A minibinder for a Mesorhizobium protein

The starting design is an 88-residue, three-helix minibinder. Its first helix lies across the target's strands and reaches its N-terminal helix, the second follows an adjoining loop, and the third rests against another helix. The target is a transcription-repair-coupling factor C-terminal domain-containing protein from an unclassified Mesorhizobium.

Target: MLTAAARFHELGLDEHMKERGDDRSISEPAINLEFSGAFPSDYVPDATVRLNLYSRLQRFERAAEIDAFADELEDRFGAPPPETIMLIELARLKQAAAGAGIVRIGAGPAAIAIELAKLDSKLLARLQKHPDCSPREDRVIFKIATTPGPGRLRAARKLVDLCRAATT

Starting design: SEDEELLEEVWQSSEEEREVALEQLKVIARAAFKRAEKNGIPLEEVAEIYKKARKKIEKNPNAAYEAMEIFSAEFEILLKKAKKKKKQ

The two are predicted to dock like this:
Amino acid sequence: MLTAAARFHELGLDEHMKERGDDRSISEPAINLEFSGAFPSDYVPDATVRLNLYSRLQRFERAAEIDAFADELEDRFGAPPPETIMLIELARLKQAAAGAGIVRIGAGPAAIAIELAKLDSKLLARLQKHPDCSPREDRVIFKIATTPGPGRLRAARKLVDLCRAATT
Amino acid sequence: SEDEELLEEVWQSSEEEREVALEQLKVIARAAFKRAEKNGIPLEEVAEIYKKARKKIEKNPNAAYEAMEIFSAEFEILLKKAKKKKKQ
């Protein structure tokens, strides 16, 4: 007879877990561009299949795996809806960011910011050549006006690619 | 400086989005708890899928919609199991 709210509280689910430090893992960068994606139920009706697809996408480490997965989706379910396109493109961004040593990406209306695991002298020299880039310790600000959506994703990808180009 | 203020605004927006997403997840989870009680689903099973979704949002607020979709799909499976047991 306890209310759902009372049971929720008894299980300790009302409290936020303390943030377990910034998630600065290179293998799983934290990305917030203020938009996201999904597999909608009218594109993939079976919940078990949707869960499998999410699990697979989360595990991919190489661009070729994401490419093959995107081809599979189209073969199995037809042309993906915009939400699924964005989910795939965010996965591509995450993979590219991990390869560049980026641990966090954020965005606002006037800038995109990244946090790097390590900002070495080669990368610093490259970033300083770009007047819109402002490296600060382990962070880089890319001064570009964007709104949430594909344009912001393209801008974030350009910044990530710039960081990747510094690696030998 | 201007650059430092801009950086702080970006990160503050990300932190605020995390908190909003966590509250939205709590609303969805509380509704699922009520439905679990009505359908005889062990509340511990709902708590487990809630905790997974919460961790995903805490690590990456951009994944909030995805995390809530995963929670809903996992709960849908729990509901189907409970309804099959009633028919037996």

Every structure here, like every gain, loss or neutral result, is computed rather than measured. Each mutant is built on and compared with the reference, the best design so far. Residues belong to the binder unless marked as the target's.

1. Q: What comes of glutamate in place of Ser14 and methionine in place of Phe33? In helix 1, Ser14 hydrogen-bonds to target Asn32, and Phe33 touches target Phe8, Leu11 and Leu13.
A: The pair is predicted to be advantageous and becomes the reference. Glu14 forms a salt bridge with target Arg104, while Met33 keeps target Phe8 and Leu11. The charge pairing may help, though neither substitution is tested alone.

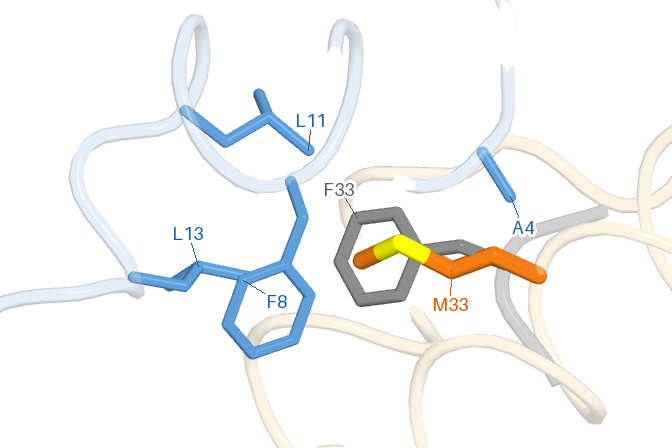
Methionine (orange) in place of Phe33 (gray), with target Phe8, Leu11 and Leu13 (blue). In every panel, a dashed line is a polar contact in that particular model; the text goes by what most predictions agree on, which may be fewer bonds.

2. Q: What about alanine in place of Leu7 and histidine in place of Ile77? Leu7 in helix 1 meets target Arg139 and Ile141; Ile77 in helix 3 meets target Ala47.
A: This is predicted to be severely damaging and is dropped. Ala7 reaches only target Ile141, and His77 has no lasting contact, suggesting lost hydrophobic packing.

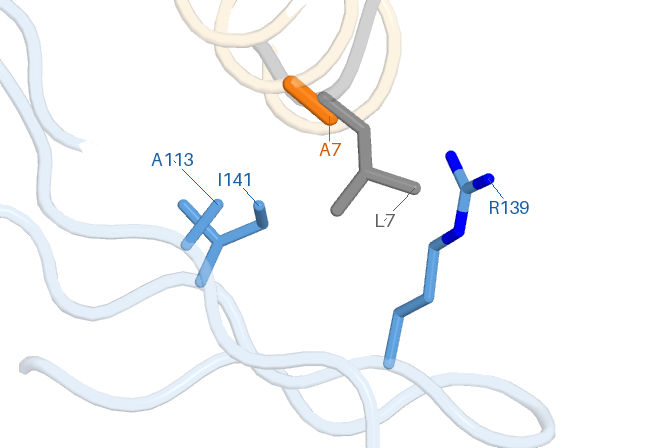
Alanine in place of Leu7, with target Arg139 and Ile141.

3. Q: How do tyrosine in place of Asn62 and glutamine in place of Ala73 fare? Loop residue Asn62 hydrogen-bonds to the backbone of target Glu34 and Phe35; Ala73 in helix 3 touches target Ala47 and Leu51.
A: They are predicted to be very damaging, so the reference stands. The binder cannot be placed reliably. Both side chains grow, but crowding is only a guess.

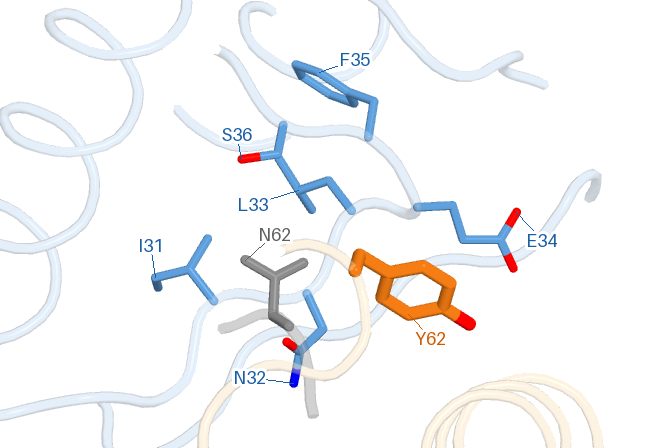
Tyrosine in place of Asn62, with target Ile31 through Ser36.

4. Q: What follows from histidine in place of Lys51 and valine in place of Ala73? Lys51 in helix 2 rests on target Leu13, and Ala73 on target Ala47 and Leu51.
A: The mutant is predicted to be tolerated, with no gain, and is not kept. His51 shifts to target Met17. Val73 retains both partners, so a small hydrophobic group apparently fits.

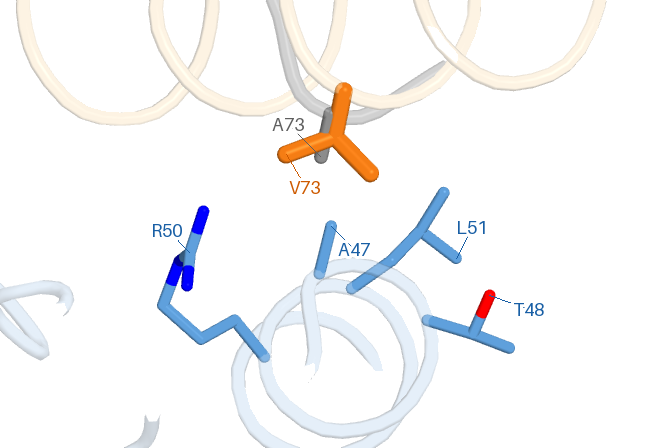
Valine in place of Ala73, with target Ala47 and Leu51.

5. Q: What about glycine in place of Lys56, aspartate in place of Glu58 and tryptophan in place of Ile77? In helix 2, Lys56 grazes target Gln58, and Glu58 the target's Met17 loop; Ile77 touches target Ala47.
A: Predicted to be highly damaging, the set is discarded. Gly56 and Trp77 lack stable contacts, and Asp58 only brushes the target. Glycine may destabilize its helix, or tryptophan may be too bulky.

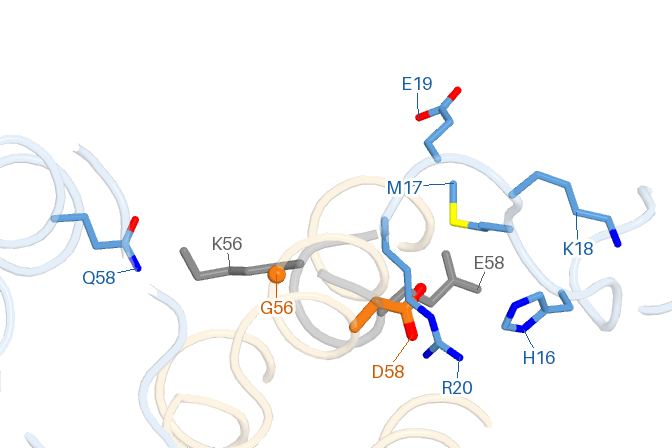
Aspartate in place of Glu58 and glycine in place of Lys56, with target Met17, Arg20 and Gln58.

6. Q: What does serine in place of Asn60 do? This loop asparagine hydrogen-bonds to the backbone of target Ile31.
A: It is predicted to be neutral, leaving the reference unchanged. Serine makes the same bond, which probably explains the tie.

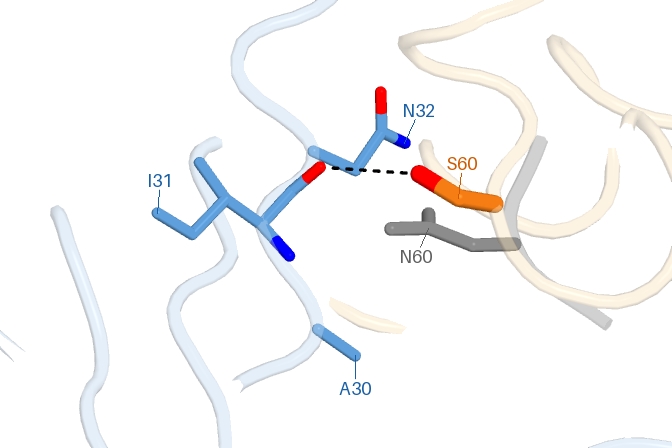
Serine in place of Asn60, with target Ile31 and Asn32.

7. Q: How do alanine in place of Val10 and glutamine in place of Glu17 fare? In helix 1, Val10 covers target Gly106, Ala107, Ala111 and Ala113; Glu17 bonds to target Asn32 beside the like-charged target Glu34.
A: Together they are predicted to be tolerated, but are not adopted. Ala10 loses target Ala111 and Ala113, while Gln17 keeps the bond without the repulsion. These effects may cancel.

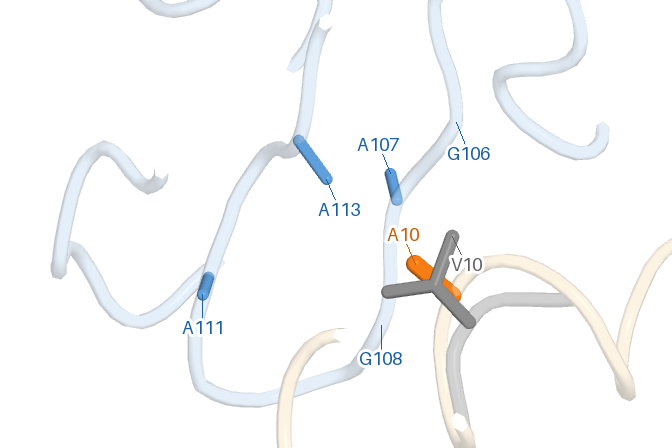
Alanine in place of Val10, with target Gly106, Ala107, Ala111 and Ala113.

8. Q: What comes of tyrosine in place of Leu7 and methionine in place of Glu69? Leu7 touches target Arg139 and Ile141; Glu69 in helix 3 skims target Ala38 and Tyr54.
A: This mutant is predicted to be advantageous and takes over as reference. Tyr7 adds target Ala113 and a hydrogen bond to target Glu115, while Met69 settles against target Ala38. Fuller packing at either site could be responsible.

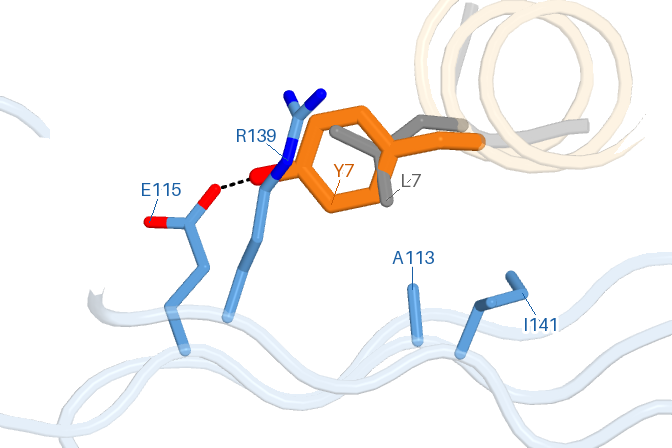
Tyrosine in place of Leu7, with target Ala113, Glu115, Arg139 and Ile141.

9. Q: What about glutamine in place of Ala63, valine in place of Ile77 and arginine in place of Lys80? Ile77 touches target Ala47 and Thr48; Ala63 in the loop and Lys80 in helix 3 have no regular partner.
A: The trio is predicted to be advantageous and is carried forward. Gln63 stays free and Val77 makes only light contact, but Arg80 forms a salt bridge with target Asp46, a plausible contributor.

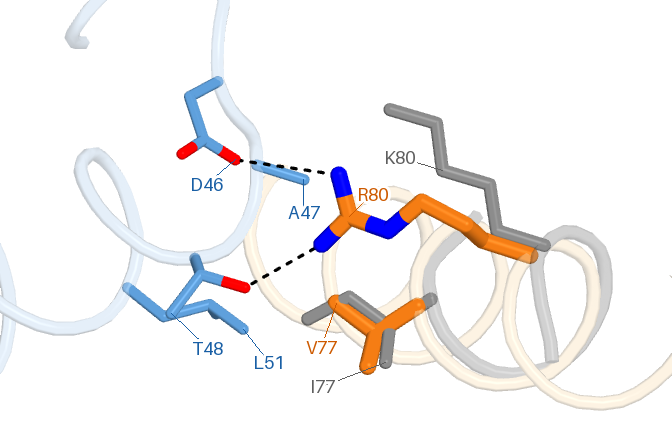
Valine in place of Ile77 and arginine in place of Lys80, with target Asp46, Ala47 and Thr48.

10. Q: What follows from tyrosine in place of Leu6 and arginine in place of Lys34? In helix 1, Leu6 meets target Ala111 and Lys143, and Lys34 meets target Ala4.
A: The pair is predicted to be strongly damaging and is left behind. Those contacts persist, Tyr6 adds target Ala110, and Ala29 loses target Phe8. That hardly explains so large a drop.

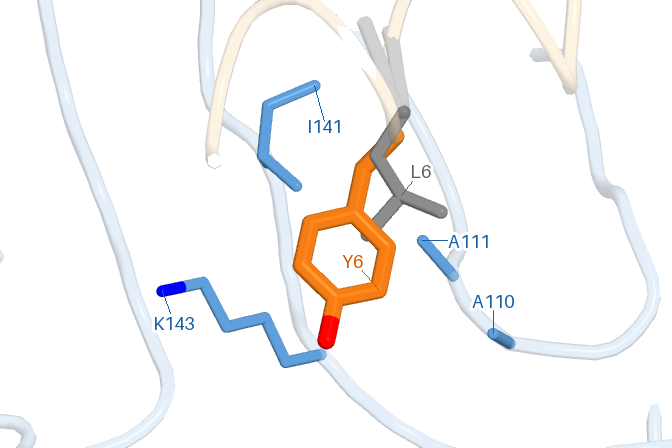
Tyrosine in place of Leu6, with target Ala110, Ala111 and Lys143.

11. Q: How do tyrosine in place of Val10 and glutamine in place of Tyr65 fare? Val10 sits on target Gly106, Ala107 and Ala113; Tyr65 in helix 3 covers target Gly37 and Ala38 and bonds to target Glu83.
A: They are predicted to be severely damaging, and neither is kept. No dependable binding arrangement emerges. Tyr10 may be too large so close to the strand, or the ring at 65 may be missed.

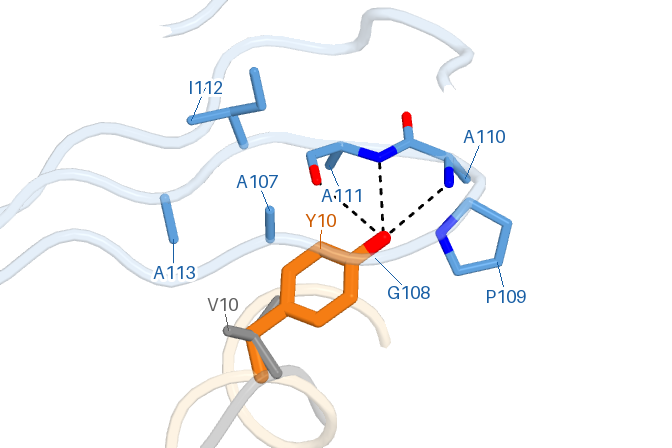
Tyrosine in place of Val10, with target Ala107, Ala111 and Ala113.

12. Q: What about phenylalanine in place of Tyr7, aspartate in place of Glu37 and valine in place of Leu43? Tyr7 bonds to target Glu115; Glu37 (helix 1) and Leu43 (helix 2) meet target Arg7.
A: The combination is predicted to be tolerated without displacing the reference. Asp37 and Val43 still engage target Arg7. Phe7 keeps the packing but not the bond, suggesting the hydroxyl is dispensable.

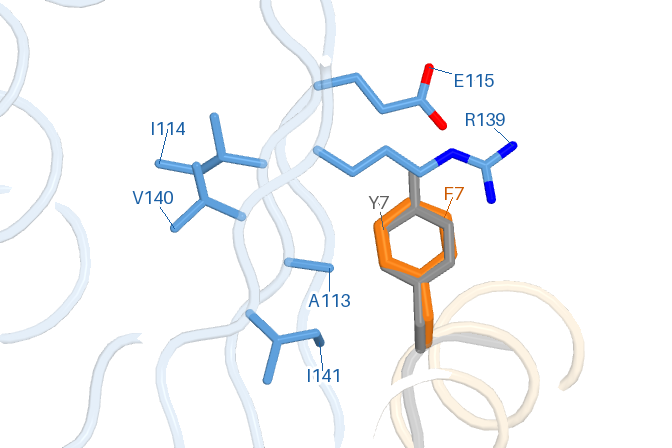
Phenylalanine in place of Tyr7, with target Glu115, Arg139 and Ile141.

13. Q: What does tryptophan in place of Tyr50 do? This helix 2 tyrosine touches target Phe8 and Leu13, bonding to the latter's backbone.
A: Predicted to be neutral, it is not retained. Trp50 only rests against target Leu13; the contacts do not show what offsets the losses.

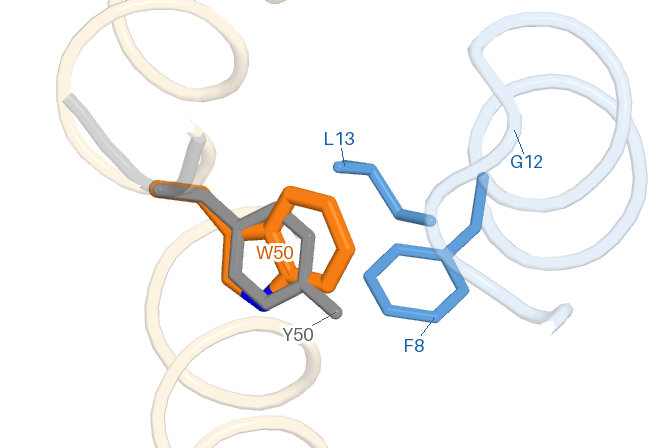
Tryptophan in place of Tyr50, with target Phe8 and Leu13.

14. Q: What comes of tryptophan in place of Tyr7, glutamine in place of Glu58 and lysine in place of Glu74? Tyr7 bonds to target Glu115, Glu58 touches target Met17, and Glu74 in helix 3 touches target Leu51.
A: The set is predicted to be tolerated, and the reference stays. Trp7 loses the bond but still covers target Ala113, Arg139 and Ile141, while Gln58 grazes the target loop. Lys74 keeps target Leu51, so its charge may matter little.

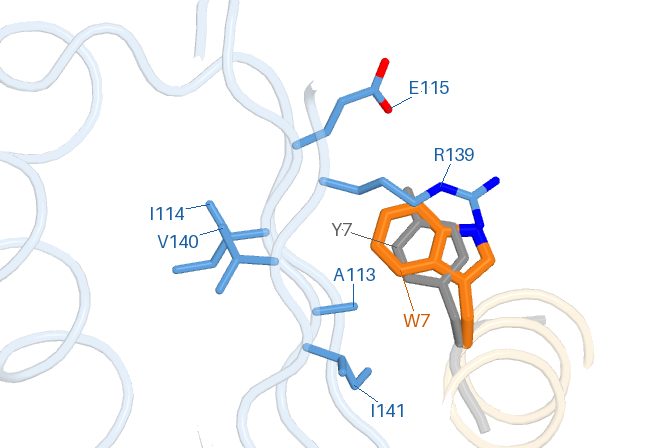
Tryptophan in place of Tyr7, with target Ala113, Arg139 and Ile141.

15. Q: What does serine in place of Asn62 do? The loop asparagine touches target Ile31 and Asn32 and bonds to the backbone of target Leu33, Glu34 and Phe35.
A: It is predicted to be advantageous and is kept. Ser62 still bonds to target Leu33 and Glu34, and its own backbone now bonds to target Asn32 and Ser36. The smaller side chain probably lets the loop sit closer.

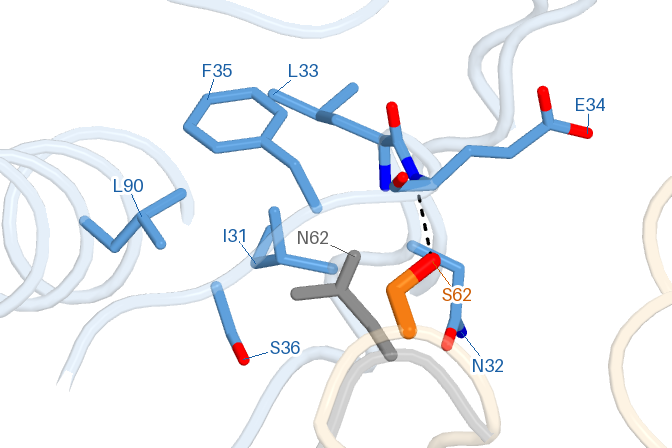
Serine in place of Asn62, with target Asn32, Leu33, Glu34 and Ser36.

The best design is mutant 15, predicted to be highly advantageous compared with the start. It carries Tyr7, Glu14, Met33, Ser62, Gln63, Met69, Val77 and Arg80.

Final design: SEDEELYEEVWQSEEEEREVALEQLKVIARAAMKRAEKNGIPLEEVAEIYKKARKKIEKNPSQAYEAMMIFSAEFEVLLRKAKKKKKQ

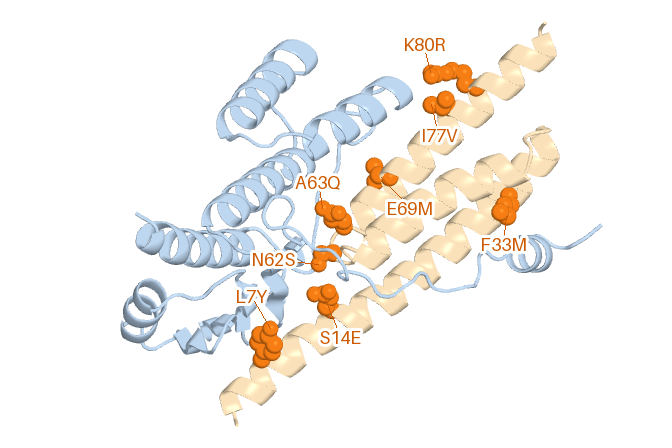
The final complex, with the target pale blue, the binder pale orange and the substituted side chains as orange spheres.

Against the target's strands, the predictions favor an aromatic residue at binder position 7 and a small hydrophobic one at 10, alongside Leu6 and Trp11. Hydrophobic side chains at 33 and 50 cover target Phe8 and Leu13, while Tyr65 and Met69 cover target Ala38. Serine at 62, bonding along the target's backbone, is the only gain traced to a single substitution. Favored designs also pair an acid at 14 with target Arg104, and arginine at 80 with target Asp46.

The predictions argue against tyrosine at 6, 10 or 62, alanine at 7, glycine at 56, glutamine at 65 or 73, and rings at 77, although each appears only alongside other substitutions and may not be at fault.